# Mutating a minibinder against a DUF1805 protein

The target was a DUF1805 domain-containing protein, or possibly one domain of it. Its binding site was a largely hydrophobic surface of strands and loops, bordered by charged side chains.

Target sequence: MVVYVSLSIIVVKLIKQEGKKFFGIKVDLGNAPLLIIKGESGYVMCGYLNINVAEKLGDIAAMVRGVKTIDEILDKEIYAVTSKAKELGIREGMKVHEILKLL

Starting binder, 89 residues: GEDELVEEIFRAIKKDKESREEGIEILADEVEEGEGEEEADEAIANFMLRMLQALLNSGLSDEEKRRLILKILNFFIDILRIVERRRSS

Computed backbone of the complex, before any changes:
């Protein structure tokens, strides 16, 4: 975690782990914030993004819940995954920091 | 200014593959100043912040905004890769 920049409704954070970089964002949209950690191949999300849409699009995606900050995502358990994420070994019950290298 | 650069790159992200690749090169050149890795990373994050702000200020629907957020994230991932590649060579 090296870089943090923000405006009142947008937070952008560059996350460094195991020699890889990831973007974390928090954006206030609609009635709930959208939180994403995005890597080169896939992402973890929290908010009102729909896992079924991610599945239909063929995304490598996983979902967490109950977070208010980007940092909280890293320690949360994944509760839903797309088929493509599962192919990489990402499964429900894993913590995000355990699978970040696969994104 | 920088606002004009942000708008041009935002438009390029939406347009086509060739425009997107040109935008990546332009922004990669802009964030490289001969400074260290931390300064480049901060510049990249600040550009992303400004592009997300421009998206939120647009008249686009919430659904279109959500779709473009992922495109913006992919764009800046590619910039990180190019900047890191240049720094390593």
């Amino acid at each position: 975690m090296v870089v943090y920049v923000s405006l009142s409704i947008i937070v952008v954070k560059l996350i460094k782990q195991e020699g890889k970089k990831f973007f974390g964002i928090k954006v206030d949209l609609g009635n709930a914030p959208l939180l994403i950690i995005k890597g080169e191949s896939g992402y973890v999300m929290c908010g009102y993004l729909n896992i079924n849409v991610a599945e239909k699009l063929g995304d490598i995606a996983a979902m967490v819940r109950g977070v208010k900050t980007i940092d909280e995502i890293l320690d949360k358990e994944i509760y839903a995954v797309t088929s493509k994420a599962k192919e990489l070994g990402i499964r429900e019950g894993m913590k995000v920091h355990e699978i970040l290298k696969l994104l | 200014g920088e606002d004009e650069l942000v708008e041009e790159i935002f438009r390029a992200i939406k347009k086509d593959k060739e425009s997107r690749e040109e935008g990546i090169e332009i922004l990669a050149d802009e964030v490289e100043e001969g400074e260290g890795e931390e300064e480049a990373d901060e510049a990249i994050a600040n550009f992303m912040l400004r592009m997300l702000q421009a998206l939120l200020n647009s008249g686009l629907s919430d659904e279109e905004k959500r779709r473009l957020i992922l495109k913006i994230l992919n764009f800046f991932i590619d910039i990180l890769r190019i900047v890191e590649r240049r720094r390593s060579s």

The binder lay against the site with helices 3 and 4. All structures and binding outcomes here were computed, not measured. Each step mutated the template, meaning the best design so far.

## Step 1: L49Q

L49Q was predicted to leave binding about the same. Binder Leu49 had touched target Val5, Ser6, Leu7, Ile10 and Val12. Glutamine kept the Val12 contact and hydrogen-bonded to the Ile10 backbone, perhaps offsetting the lost packing. The template kept leucine.

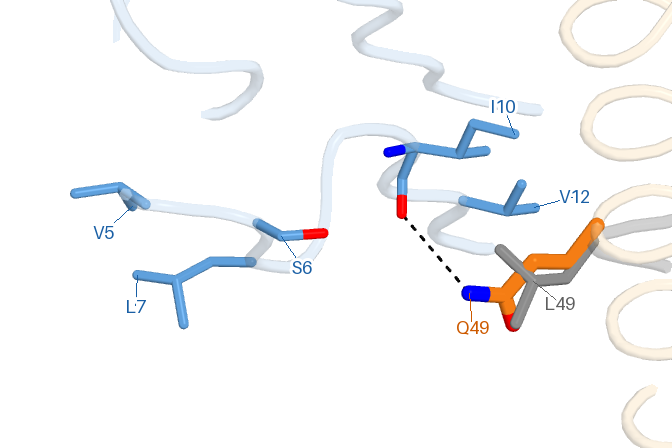
L49Q beside target Val5, Ser6, Leu7, Ile10 and Val12, with the old side chain gray, the new one orange and target residues blue. The close-ups each come from a single predicted structure, whose polar contacts are dashed; the text counts only contacts that most of the models share.

## Step 2: R66E and R81V

With R66E and R81V, the design was predicted to bind far worse and was dropped. Binder Arg66 had rested on target Leu29 and Tyr48, while Arg81 formed a salt bridge with target Glu40. Valine cannot make that bridge, but the variant had no reliable placement, and either mutation could have been responsible.

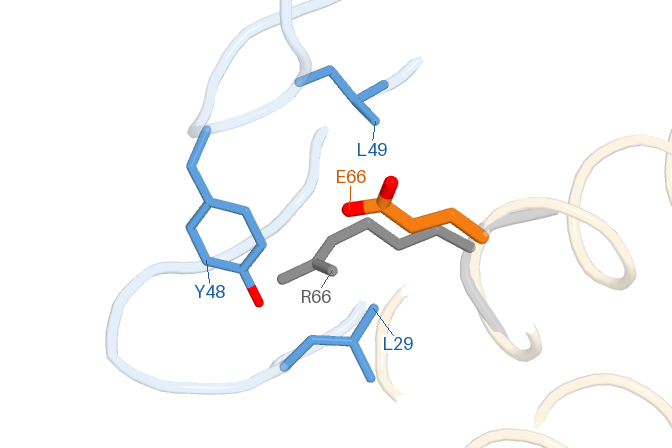
R66E overlaid on the template's pose, near target Leu29, Tyr48 and Leu49.

## Step 3: L73Y and E84W

L73Y with E84W was expected to hurt greatly, and neither was kept. Binder Leu73 had nestled against target Ile25, Ile36 and Lys38, and Glu84 had paired with target Lys21. Crowding by tyrosine or loss of the charge pair might explain this, although the new contacts were uncertain.

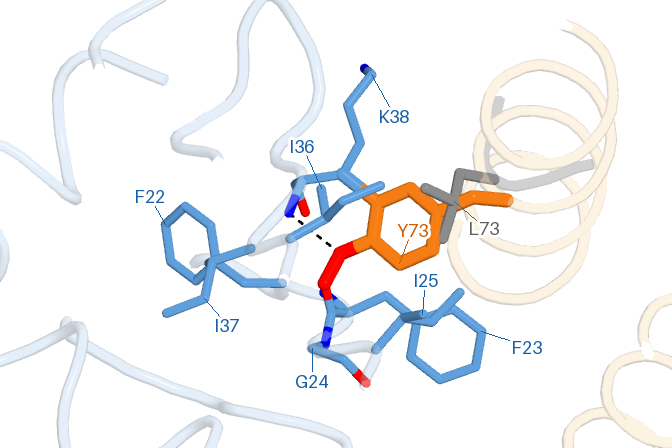
L73Y among target Phe23, Ile25, Ile36 and Lys38.

## Step 4: E38Q and M48L

The variant carrying E38Q and M48L was predicted to bind much worse and was discarded. Binder Glu38 had no stable target contact, whereas Met48 lay on target Val12 and Phe23. No dependable complex emerged, and the old contacts did not explain why such mild changes cost so much.

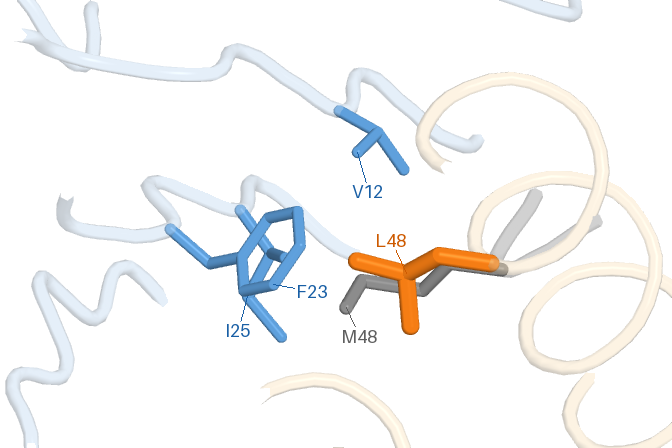
M48L superimposed on the template's pose, with target Val12, Phe23 and Ile25.

## Step 5: L56M

L56M was expected to help, and it entered the template. In helix 3, Leu56 had touched target Ile9, Ile10 and Val27. Methionine retained only Val27, but binder Asp62 now reached target Leu29. The flexible side chain may have let the helices settle differently.

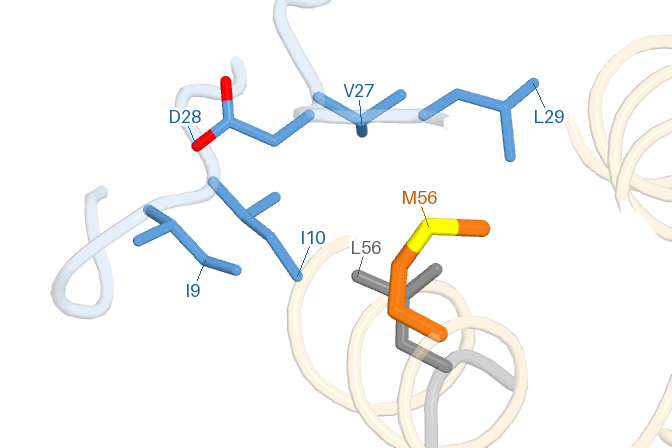
L56M near target Ile9, Ile10, Val27 and Leu29.

## Step 6: L52H and L73I

Together, L52H and L73I were expected to hurt severely, so both leucines stayed. Binder Leu52 had covered target Ile10 and Ile25, and binder Leu73 shared that Ile25 contact. The variant could not be placed reliably. Polar histidine or beta-branched isoleucine may have fitted this hydrophobic patch poorly.

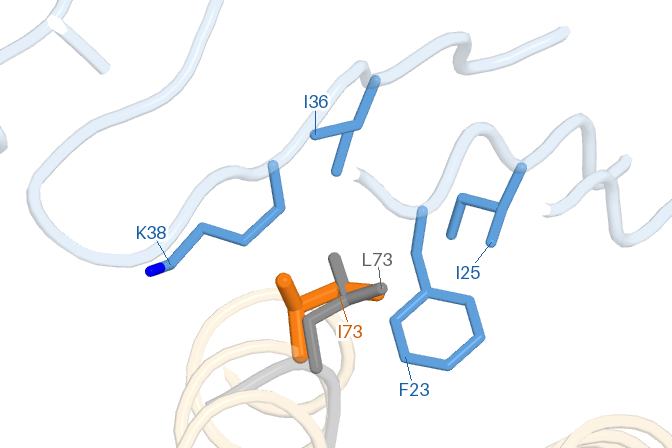
L73I overlaid on the template's pose, with target Phe23, Ile25, Ile36 and Lys38.

## Step 7: G36N

G36N made little difference to predicted binding and was not adopted. Neither residue at this binder loop position held on to the target. Elsewhere, binder Asp41 gained packing against target Lys21, while binder Glu37 and Leu80 lost their respective contacts with target Lys16 and Leu14.

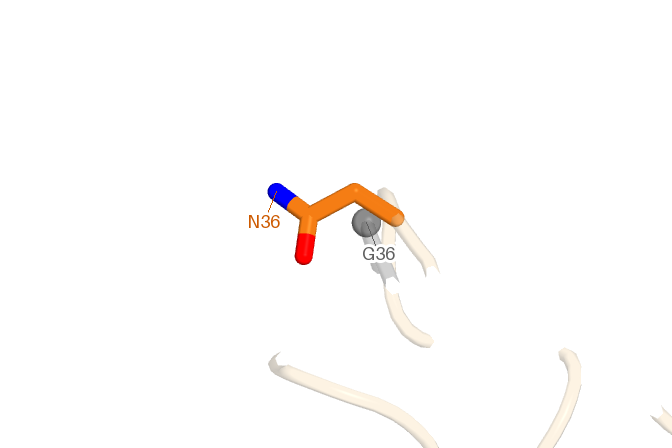
G36N, with no target residue close enough to draw.

## Step 8: A45V and I77R

With A45V and I77R, the design was predicted to bind better and became the template. Binder Ala45 had touched target Val5, whereas valine met Val12. In helix 4, Arg77 preserved isoleucine's packing against target Phe23, Lys38, Gly39 and Glu40 and added hydrogen bonds to the backbones of Lys21 and Gly39. Arginine's long stem and polar tip plausibly suited this edge, though either mutation could have supplied the gain.

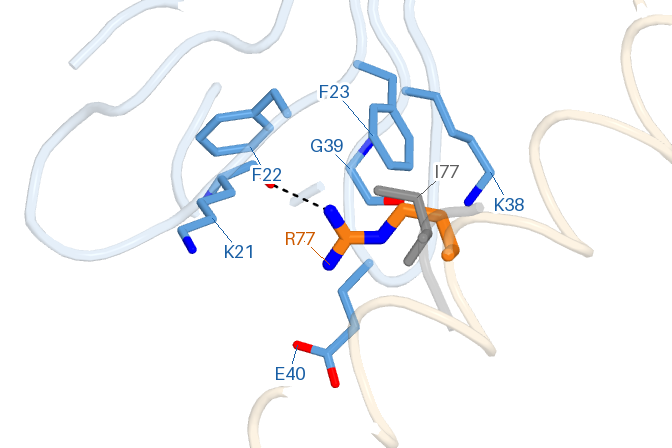
I77R beside target Lys21, Phe23, Lys38, Gly39 and Glu40.

## Step 9: L73M and F76W

L73M plus F76W was expected to hurt, and the template stood. Binder Met73 kept leucine's contacts and added target Phe23, which Trp76 also touched, as phenylalanine had. Binder Arg77, however, lost its packing with target Lys38 and its hydrogen bond to Gly39. Extra bulk around Phe23 may have displaced it.

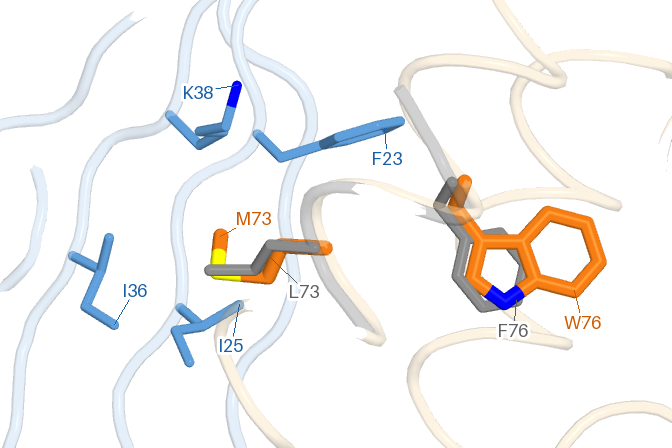
L73M and F76W with target Phe23, Ile25, Ile36 and Lys38.

## Step 10: R66E and L73F

Combining R66E with L73F gave a design predicted to bind far worse, and it was set aside. Binder Arg66 had contacted target Leu29 and Tyr48, and Leu73 the patch around target Ile36. The new contacts could not be trusted. R66E had now appeared in two large losses, but an oversized ring at position 73 was also a plausible cause.

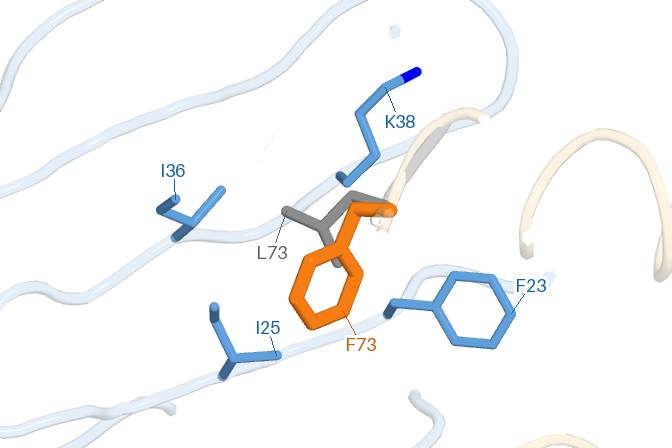
L73F superimposed on the template's pose, among target Phe23, Ile25, Ile36 and Lys38.

## Step 11: E42Q and M48I

E42Q and M48I were expected neither to help nor to hurt as a pair, and were left out. Binder position 42 had no lasting target contact before or after. Ile48 covered target Val12 and Phe23 as methionine had, suggesting that a similarly sized hydrophobic residue could serve.

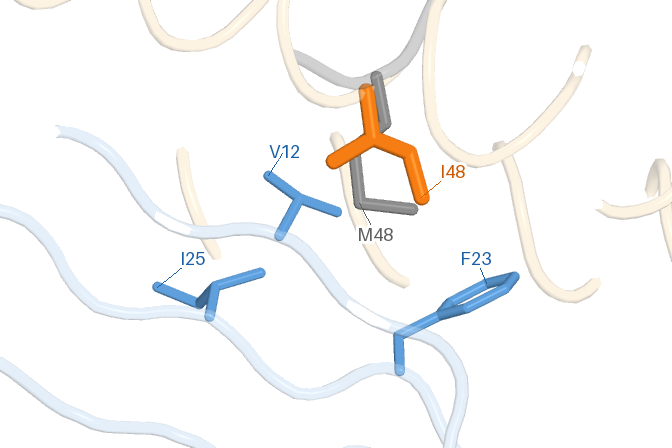
M48I against target Val12, Phe23 and Ile25.

## Step 12: R66Y and R77E

With R66Y and R77E, the design was predicted to bind about equally well, so the template was unchanged. Binder Tyr66 left target Leu29, kept Tyr48, added Met45 and Val53, and hydrogen-bonded to Tyr43. Binder Glu77 retained most of arginine's packing but lost its backbone hydrogen bonds. A gain and a loss may have cancelled.

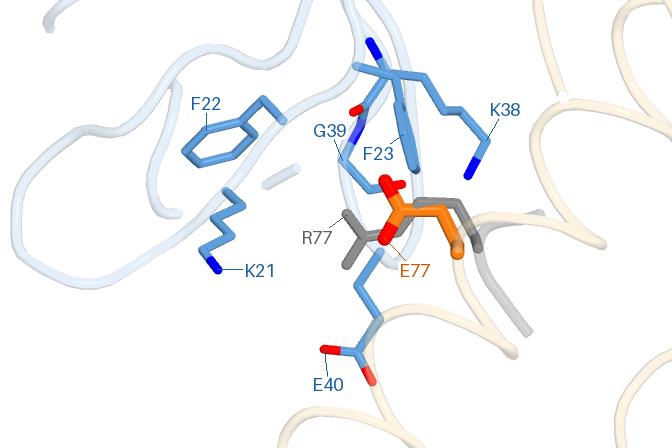
R77E near target Lys21, Phe23, Lys38, Gly39 and Glu40.

## Step 13: L49K

L49K was expected to be roughly neutral and was not carried forward. Like leucine, binder Lys49 lay against target Ile10 and Val12, presumably using its hydrocarbon stem. Together with L49Q, this suggested a position tolerant of long polar side chains.

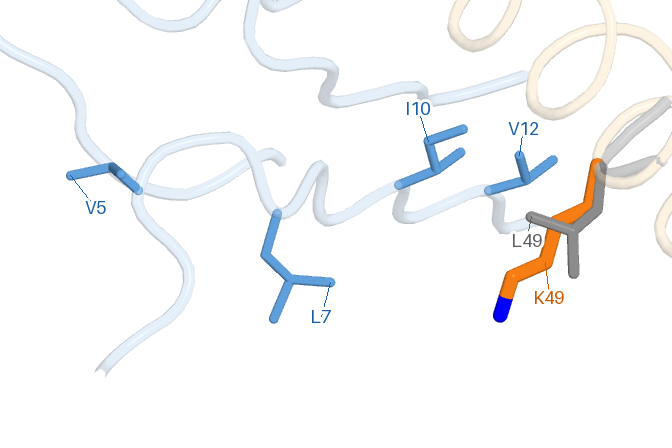
L49K beside target Val5, Leu7, Ile10 and Val12.

## Step 14: M48G and L70M

M48G with L70M was expected to hurt badly, and both were rejected. Binder Met48 had covered target Val12 and Phe23, while Leu70 touched target Tyr43. The variant's position was uncertain. Glycine removes side-chain packing and destabilizes helices, making it the likelier cause, though it was not tested alone.

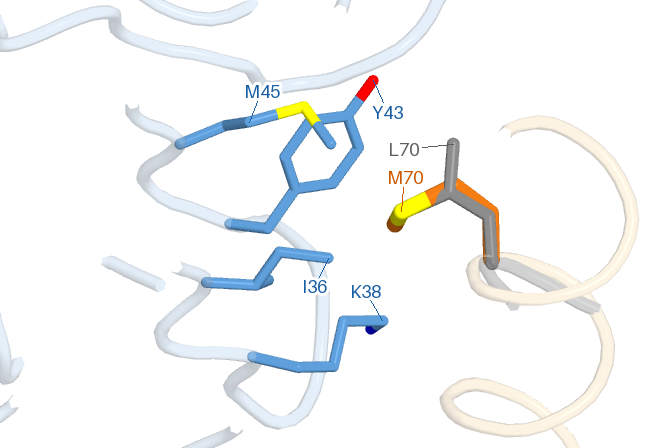
L70M with target Ile36, Lys38, Tyr43 and Met45.

## Step 15: M48L and I79A

The design with M48L and I79A was predicted to bind better and became the template. Binder Leu48 kept methionine's contacts with target Val12 and Phe23, and position 79 had no stable target contact either way. Binder Arg77 traded its backbone hydrogen bonds and its contact with target Lys38 for a salt bridge to Glu40. M48L had also appeared in the large loss of step 4, so the accompanying mutation or the changed template evidently mattered.

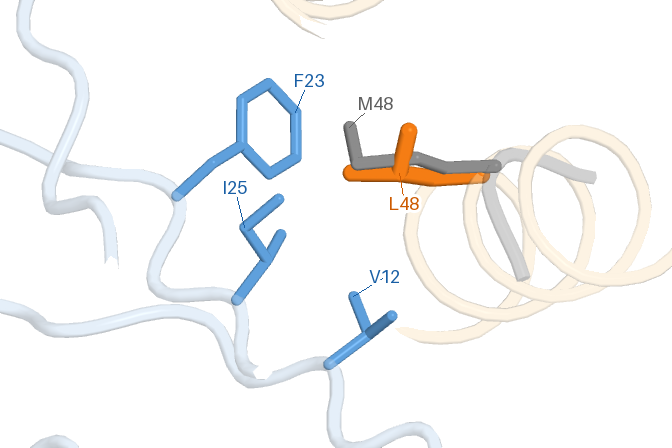
M48L against target Val12, Phe23 and Ile25.

## Step 16: I44E and R81N

After I44E and R81N, the design was predicted to bind much worse, and neither mutation was retained. Binder Ile44 had leaned on target Phe23, and Arg81 had engaged both the charge and the backbone of target Glu40. No reliable arrangement was found. Placing a carboxylate against the ring or removing the salt bridge could each have been costly.

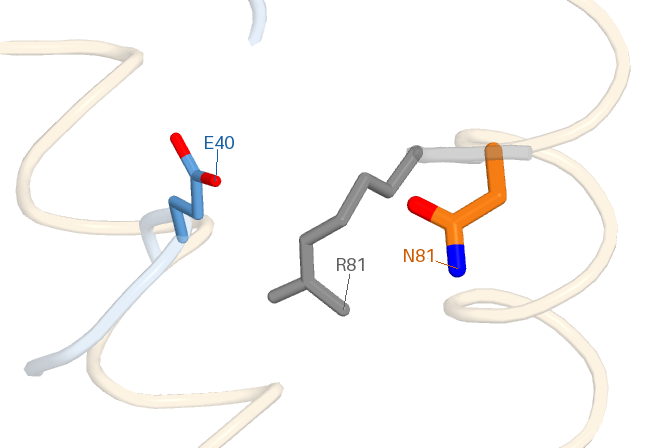
R81N overlaid on the template's pose, beside target Glu40.

## Step 17: I24A and F76M

I24A with F76M was expected to help, and both were kept. Binder position 24, in helix 2, made no persistent target contact before or after. Met76 replaced phenylalanine against target Phe23. Binder Arg77 recovered its backbone hydrogen bonds and its packing with target Lys38 but gave up the Glu40 bridge, and binder Asn74 lost its hydrogen bond to Lys38. Flexible methionine may have eased crowding, consistent with step 9, but its effect was not isolated.

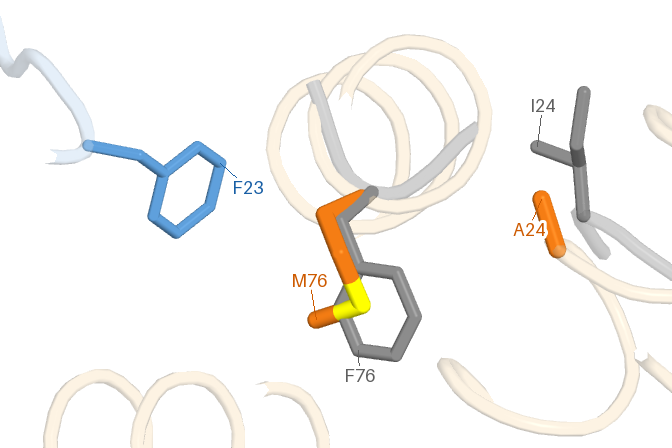
F76M and I24A, with target Phe23.

## The final design

Step 17 gave the best design, carrying I24A, A45V, M48L, L56M, F76M, I77R and I79A. It was predicted to bind far better than the start, with a confidently modelled interface.

Final sequence: GEDELVEEIFRAIKKDKESREEGAEILADEVEEGEGEEEADEAIVNFLLRMLQALMNSGLSDEEKRRLILKILNFMRDALRIVERRRSS

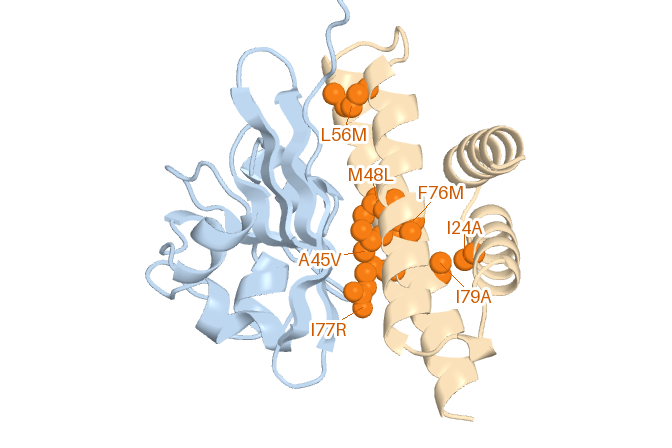
The final complex, with the target pale blue, the binder pale orange and side chains that differ from the start as orange spheres.

## What the target wants from a binder

The predictions favored medium-sized hydrophobic side chains at the center. Binder Ile44, Leu48, Met76 and Leu80 surrounded target Phe23, while binder Val45, Leu52, Met56 and Leu73 covered the patch of target Ile10, Val12, Ile25 and Ile36. Binder position 49 also tolerated glutamine or lysine.

At the rim, the favored design offered polar partners: binder Glu37, Asp41 and Glu84 for target Lys21, binder Arg81 for target Glu40, and binder Arg77 for the nearby target backbone.

The predictions argued against replacing binder Leu73 or Arg81, and against glutamate at 44 or 66, glycine at 48, histidine at 52 and tryptophan at 76. Each of these warnings came from paired mutations, so the individual causes remained inferences.